# Fitting a nanobody to a greasy patch among charges

How do you cover an exposed hydrophobic patch when charged side chains stand all around it? Burying the patch is favorable, but every charge that loses its water needs a partner in return. That is the problem posed by a largely helical site on our target, a DUF5615 domain-containing protein from Lewinellaceae. All the structures and binding outcomes here are computed predictions, and none has been measured.

The target: MKFLVDTQLPFKLAVALRRMGFEASHTTDYKNGHLLDDEKIREIAIENQQVIITKDADFFNAYILFGAPPKVLYLTFGNISNKALLTYFQDHFEAIYDLFDADSEIIELSRAGYADRTLST

The starting nanobody: QVQLVESGGGLVQAGGSLRLSCVVSGSTLSGNDMGWYRQAPGKQRELVAAIDTDDDTYYVDSVKGRFTISKDNAKKTVYLQMNSLKPEDTADYFCNLKSDDDPSISVWGQGTQVTVSS

The predicted pose of the binder on its target:
């Protein structure tokens, strides 16, 4: 299972996931990746079978309208330091990974922990 | 404007060593994540090594123990020391700068070719 970290999230997050043993990339791994819009990012994620990691509600809204693929990890922390963000991922990501592997399609990660938001139909 | 210029590539026999340099102008190193990527013909660029704003390093498994990323803030230069080179290390090598403060900033150099002969 592969992950794509959206441009608005730090490159350090993609690196941290790689150091944890997960397949992860950042949109800026592409030459002009910082210029990709949300539709193009979704197309890349579908083509490469990637779960999108994002704080942008547009990906959540696209899931509501069109479903998976792509699967989405949706972050709702608000203002958060990179260090705190990495700590939340270290604490929760293995459990979140297992939910996606068990066919969950969208998971919210917040200061309160994680919640499965997968639509039942 | 921020510019990156790589140098130090060339032809080397397997088992040999090269040191790549990336000189940054128009910015400092201290606010930026620095990375070395490589791209073989017909393949997507892949991250090889990175050094972040906290001087934490990352290496892809295929180069771990053979390659070392380092930087000199005074010279605004990032290095990739490549030892025990293998034919599969043959690629164009690119330096990349990503701003920690502005996610829209990602800057590439023009690249330097590394060719490892058997």
């Amino acid at each position: 299972m592969k992950f794509l970290v959206d441009t608005q999230l730090p490159f350090k997050l993609a690196v941290a996931l790689r150091r944890m043993g997960f397949e992860a990339s950042h949109t800026t791994d592409y030459k002009n990746g910082h210029l990709l819009d949300d539709e193009k990012i979704r197309e890349i994620a579908i083509e490469n079978q990637q779960v999108i990691i994002t704080k942008d509600a547009d990906f959540f809204n696209a899931y509501i309208l069109f479903g998976a693929p792509p699967k989405v990890l949706y972050l709702t922390f608000g203002n958060i330091s990179n260090k705190a963000l990495l700590t939340y991922f270290q604490d929760h990501f293995e459990a979140i990974y297992d939910l996606f592997d068990a066919d969950s399609e969208i998971i919210e990660l917040s200061r309160a922990g994680y919640a499965d938001r997968t639509l039942s139909t | 404007q921020v510019q990156l210029v790589e140098s130090g590539g060339g032809l080397v026999q397997a088992g040999g060593s090269l040191r790549l340099s990336c000189v940054v102008s128009g910015s400092t190193l201290s606010g930026n994540d620095m990375g070395w990527y490589r791209q073989a013909p017909g393949k997507q660029r892949e991250l090889v090594a990175a050094i972040d704003t906290d001087d934490d390093t990352y290496y892809v498994d295929s180069v771990k123990g053979r390659f070392t990323i380092s930087k000199d803030n005074a010279k605004k230069t990032v290095y990739l020391q490549m030892n025990s080179l293998k034919p599969e290390d043959t690629a164009d090598y690119f330096c990349n700068l990503k701003s920690d403060d502005d996610p829209s900033i990602s800057v590439w150099g023009q690249g330097t070719q590394v060719t490892v002969s058997s």

Numbering runs sequentially along each chain, without an antibody scheme. The target presents Phe11 and Val15 beside the basic Lys12, Arg18 and Arg19, with Thr28 and Asp29 nearby. Each trial mutates the best design so far, which we call the template.

## 1. Positions 58 and 100

We begin with threonine in place of Tyr58, which lies in CDR2 against the target's Val15 and Arg18, and valine in place of Asp100, a CDR3 salt-bridge partner of target Lys12. Predicted binding is about the same, so the template stays.

Thr58 keeps both neighbors and hydrogen-bonds to Arg18. Val100 gives up the salt bridge, but the binder's Asp52 now pairs with Lys12, which may compensate.

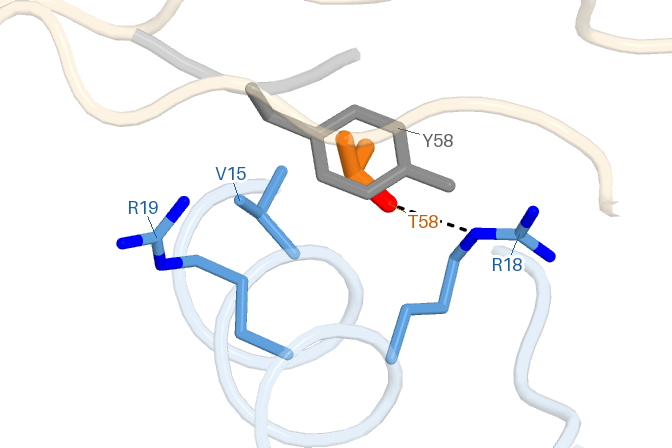
Threonine in place of Tyr58 near target Val15, Arg18 and Arg19, with the old side chain gray, the new one orange and target residues blue. The close-ups each come from a single predicted structure, whose polar contacts are dashed; the text counts only contacts that most of the models share.

## 2. Positions 53, 98 and 104

Next come valine in place of Thr53 in CDR2 and, in CDR3, leucine in place of Lys98 and aspartate in place of Ser104. On the target, Thr53 hydrogen-bonds to Lys12, Lys98 rests against Phe11 and Thr28, and Ser104 grazes His34. The predicted loss is large.

No reliable complex emerges, so contacts cannot tell us which mutation matters.

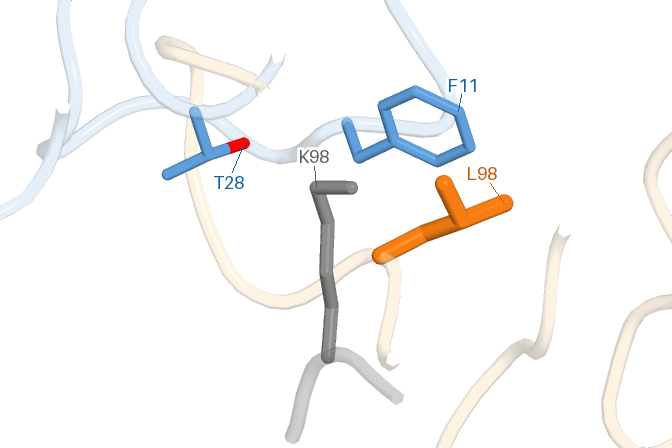
Leucine in place of Lys98, overlaid on the template's pose near target Phe11 and Thr28.

## 3. Positions 50, 58 and 104

Now take glycine in place of Ala50, phenylalanine in place of Tyr58 and threonine in place of Ser104. Ala50, in CDR2, touches target Phe11, while the other two meet Val15, Arg18 and, faintly, His34. The modelled interaction gets weaker.

Phe58 and Thr104 keep those contacts, but Gly50 loses hold of Phe11. The binder's Asp100 salt bridge and a hydrogen bond from its Trp108 also go. Removing a methyl group may loosen the fit more widely.

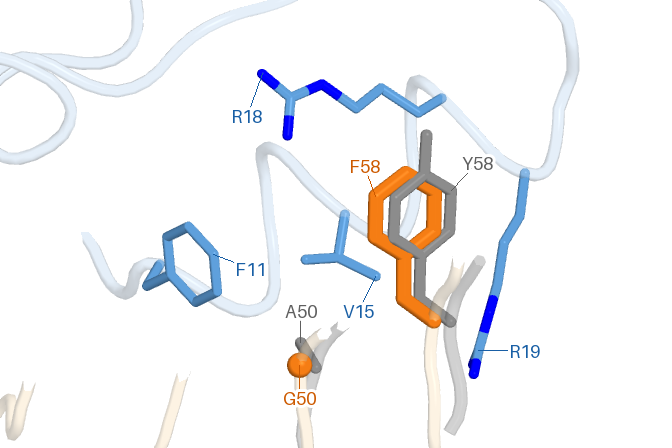
Phenylalanine in place of Tyr58 and glycine in place of Ala50, with target Phe11, Val15, Arg18 and Arg19.

## 4. Positions 53, 98 and 103

Here we have glutamate in place of Thr53, glutamine in place of Lys98 and histidine in place of Pro103 in CDR3. The originals contact the target at Lys12, at Phe11 and Thr28, and at Gln8, respectively. This variant is predicted to bind far worse.

It has no dependable placement on the target, which leaves the cause open.

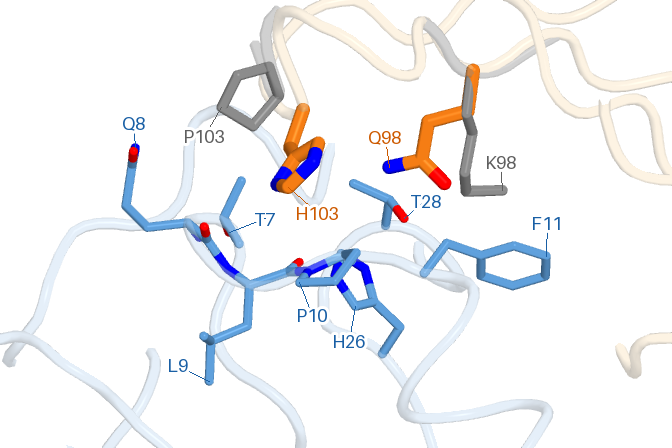
Histidine in place of Pro103 and glutamine in place of Lys98, overlaid on the template's pose near target Gln8, Phe11 and Thr28.

## 5. Positions 50 and 52

Within CDR2, leucine goes in place of Ala50, beside target Phe11, and lysine in place of Asp52, beside target Lys12. The pair is expected to reduce affinity sharply.

Without a trustworthy complex we can only infer why: leucine may crowd the ring, and the new lysine may repel Lys12.

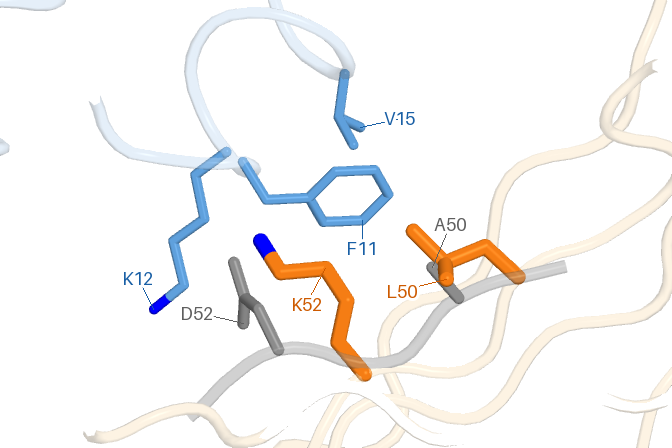
Leucine in place of Ala50 and lysine in place of Asp52, with target Phe11, Lys12 and Val15.

## 6. Positions 50 and 56

Consider valine in place of Ala50, again at target Phe11, with glutamine in place of Asp56, a CDR2 residue that brushes target Arg19. The modelled interaction gets stronger, and both mutations enter the template.

Each new residue keeps its predecessor's contact, while the binder's Asp52 gains a salt bridge to Arg19. Valine may fill the space by the ring more snugly, though we cannot separate its effect from glutamine's.

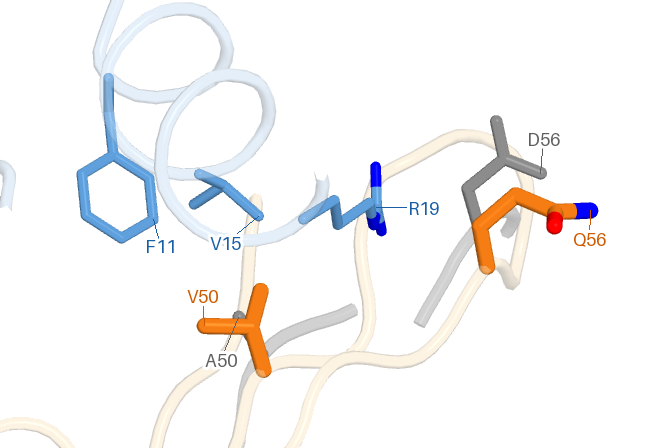
Valine in place of Ala50 and glutamine in place of Asp56, with target Phe11, Val15 and Arg19.

## 7. Positions 53, 58 and 98

This trial puts lysine in place of both Thr53 and Tyr58, and asparagine in place of Lys98. On the target, Thr53 bonds to Lys12, Tyr58 now covers Val15, Arg18 and Arg19, and Lys98 meets Phe11 and Thr28. A large predicted loss follows.

The binding geometry is uncertain, but two added positive charges facing a basic helix plausibly contribute.

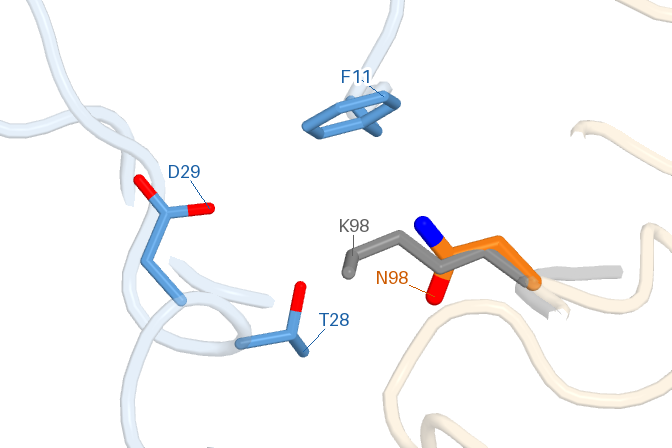
Asparagine in place of Lys98, overlaid on the template's pose near target Phe11, Thr28 and Asp29.

## 8. Positions 52, 58 and 98

Now lysine stands in place of both Asp52 and Tyr58, and threonine in place of Lys98. Asp52 touches target Lys12 and pairs with Arg19; the others sit as just described. The modelled interaction gets much weaker.

Again no clear complex forms. Charge repulsion is a reasonable suspect, as is the removal of Lys98.

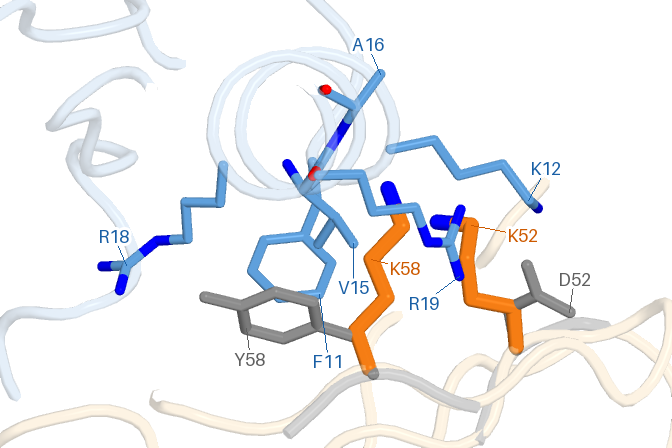
Lysine in place of Tyr58 and Asp52, overlaid on the template's pose near target Lys12, Val15, Arg18 and Arg19.

## 9. Positions 50, 98 and 104

What about alanine in place of Val50, glutamate in place of Lys98 and aspartate in place of Ser104? The first two originals share target Phe11, and Ser104 skims target Thr7 and His34. Predicted affinity falls steeply.

There are no reliable contacts to read. Alanine served in the starting design, so suspicion falls on the new acids, especially Glu98 near the target's Asp29.

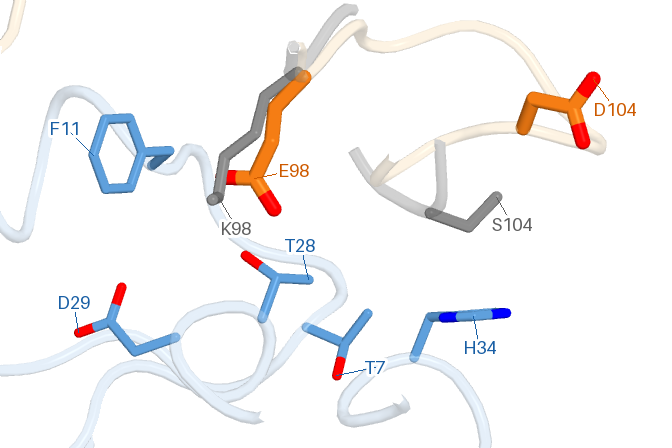
Glutamate in place of Lys98 and aspartate in place of Ser104, overlaid on the template's pose near target Phe11, Thr28, Asp29 and His34.

## 10. Positions 98 and 106

Arginine goes in place of both Lys98 and Ser106. These CDR3 residues lean on target Thr28, and Lys98 also on Phe11. The design is predicted to bind far worse.

Arg98 keeps Phe11 and hydrogen-bonds to Thr28, while Arg106 reaches Thr28 and His34. Yet the binder's Asp33, Asp52 and Thr57 lose contacts with target Phe11, Lys12 and Arg19. Bulk on one side of the interface may unseat the other.

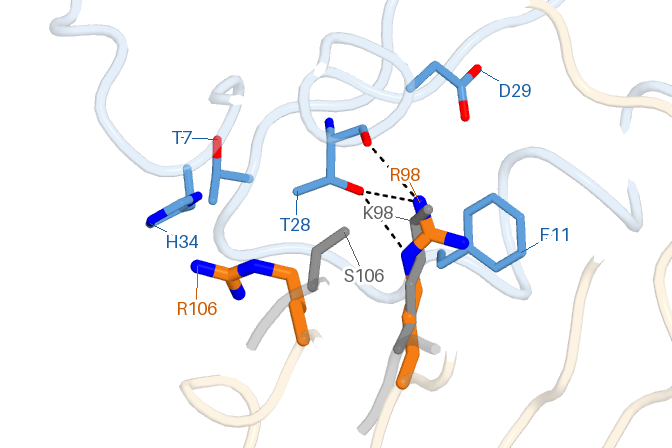
Arginine in place of Lys98 and Ser106, with target Phe11, Thr28 and His34.

## 11. Positions 33, 50 and 103

We take glutamate in place of Asp33 in CDR1, isoleucine in place of Val50 and glutamine in place of Pro103. Asp33 pairs with target Lys12 and, like Val50, touches Phe11; Pro103 lightly meets the target loop around Gln8. The predicted loss is large.

The binder shifts. Glu33 keeps Phe11 without the salt bridge, Ile50 leaves the ring, and Gln103 finds no lasting partner. The larger side chains probably do not fit the earlier arrangement.

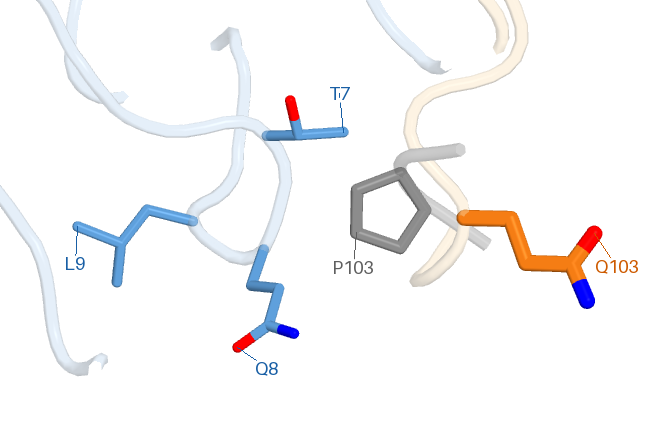
Glutamine in place of Pro103, with target Thr7, Gln8 and Leu9.

## 12. Positions 56 and 98

Next is aspartate in place of Gln56, just within reach of target Arg19, and leucine in place of Lys98, at target Phe11 and Thr28. Together they are expected to reduce affinity greatly.

No convincing complex appears. Since the starting design accommodated Asp56, leucine is the likelier cause, suggesting that hydrocarbon alone cannot stand in for this lysine.

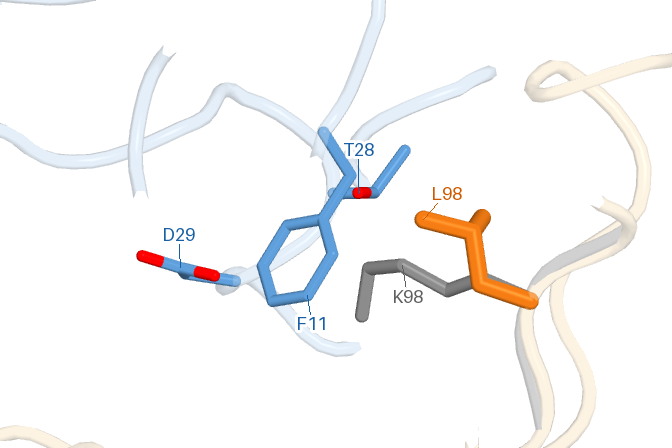
Leucine in place of Lys98, overlaid on the template's pose near target Phe11, Thr28 and Asp29.

## 13. Positions 57 and 100

Here tyrosine goes in place of Thr57, whose backbone in CDR2 hydrogen-bonds to target Arg19, and tryptophan in place of Asp100, the partner of target Lys12. The variant is predicted to bind worse.

Tyr57 only grazes Arg19, and Trp100 lies against target Lys12 and Asn82. The binder's Asp54 picks up a salt bridge to Lys12, apparently too little to repay the lost polar contacts.

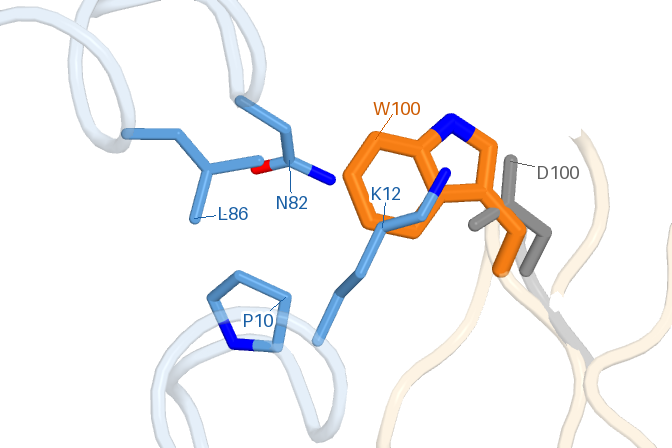
Tryptophan in place of Asp100, with target Pro10, Lys12, Asn82 and Leu86.

## 14. Positions 50, 53 and 57

CDR2 receives isoleucine in place of Val50, tryptophan in place of Thr53 and glutamate in place of Thr57. The originals engage target Phe11, Lys12 and Arg19, respectively. The modelled interaction gets far weaker.

All three side chains grow, so crowding is plausible, but we have no dependable structure to check.

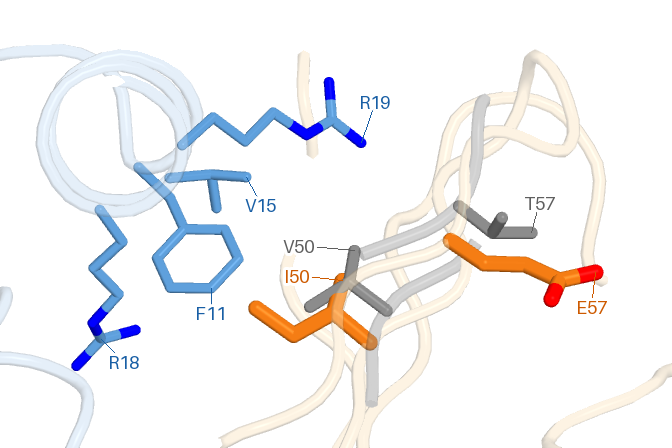
Isoleucine in place of Val50 and glutamate in place of Thr57, with target Phe11, Val15, Arg18 and Arg19.

## 15. Positions 100 and 104

Tryptophan in place of Asp100 now comes with histidine in place of Ser104. The aspartate pairs with target Lys12, and the serine brushes target Thr7 and His34. The result is a predicted loss.

His104 remains peripheral, Trp100 rests on Lys12, and the binder's Asp54 again takes up the salt bridge. Two setbacks sharing this tryptophan suggest that it suits the position less well than aspartate.

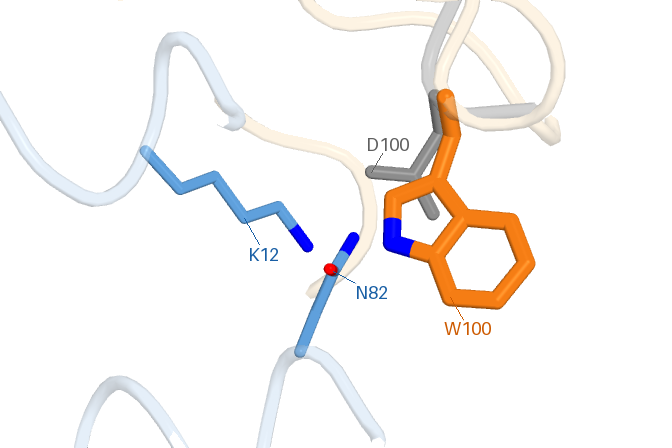
Tryptophan in place of Asp100, with target Lys12 and Asn82.

## 16. Positions 33, 52 and 106

Consider asparagine in place of Asp33, serine in place of Asp52 and aspartate in place of Ser106. The outgoing aspartates form salt bridges to target Lys12 and Arg19, respectively, and Ser106 touches target Thr28. This combination is expected to enhance affinity, and it becomes the template.

Asn33 stays against target Phe11, while Ser52 and Asp106 make only light contacts. The binder's Asp54 pairs with Lys12, and its Val50 trades Phe11 for Val15. Thinning a cluster of acids may lower the cost of burying them, but no single mutation can claim the gain.

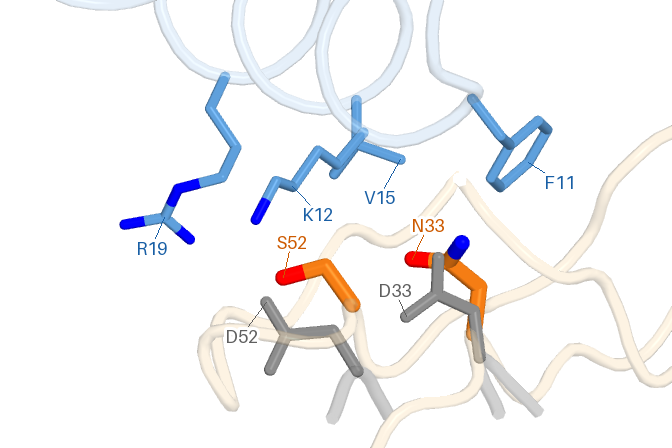
Asparagine in place of Asp33 and serine in place of Asp52, with target Phe11, Lys12, Val15 and Arg19.

## 17. Positions 33, 52 and 56

Now aspartate goes in place of Asn33, Ser52 and Gln56. On the target, Asn33 touches Phe11, Ser52 skims Lys12 and Val15, and Gln56 hydrogen-bonds to Arg19. Predicted binding is far worse, and the template stands.

Asp33 keeps Phe11 and Asp52 regains its salt bridge to Arg19, but Asp56 lacks glutamine's hydrogen bond and the binder's Tyr58 slips off that arginine. Closely spaced acids may cost more in repulsion and lost hydration than they recover.

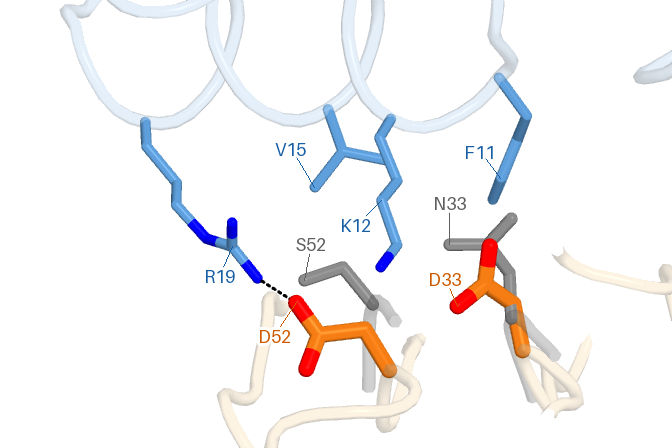
Aspartate in place of Asn33 and Ser52, with target Phe11, Lys12, Val15 and Arg19.

## What this target asks of a binder

The best design comes from trial 16 and is predicted to bind far better than the start, with a confidently modelled interface. It carries the new residues Asn33, Val50, Ser52, Gln56 and Asp106.

Its sequence: QVQLVESGGGLVQAGGSLRLSCVVSGSTLSGNNMGWYRQAPGKQRELVAVISTDDQTYYVDSVKGRFTISKDNAKKTVYLQMNSLKPEDTADYFCNLKSDDDPSIDVWGQGTQVTVSS

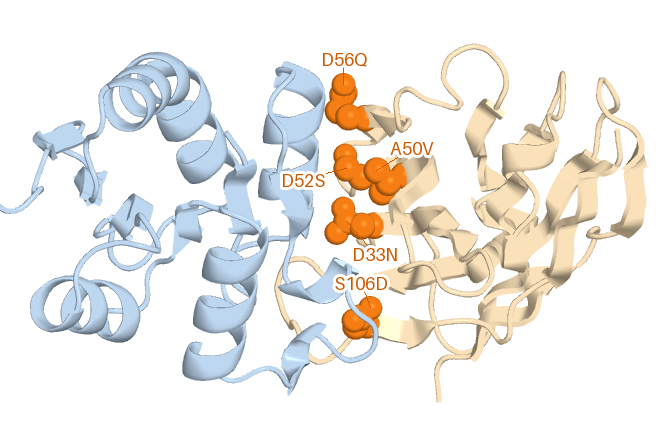
The whole final complex, with the target pale blue, the binder pale orange and side chains that differ from the start as orange spheres.

At the hydrophobic center, the predictions favor Asn33 and Lys98 against target Phe11, with a compact valine at binder position 50 beside target Val15. Every variant that replaces Lys98 shows a large predicted loss, even with arginine, although other mutations always come along.

Around the target's basic residues, they favor a few well-placed acids among neutral polar groups. The binder's Thr53, Asp54 and Asp100 engage Lys12, while its Gln56 and Thr57 backbone hydrogen-bond to Arg19. Its Tyr58 and Leu47 cover Arg18, and its framework Tyr37 bonds to target Asp29.

They disfavor combinations that add lysines to CDR2, crowd aspartates into positions 33, 52 and 56, put glycine or something larger than valine at 50, or bring tryptophan to 100. On this positively charged surface, where an acid sits appears to matter more for predicted binding than how many the binder carries.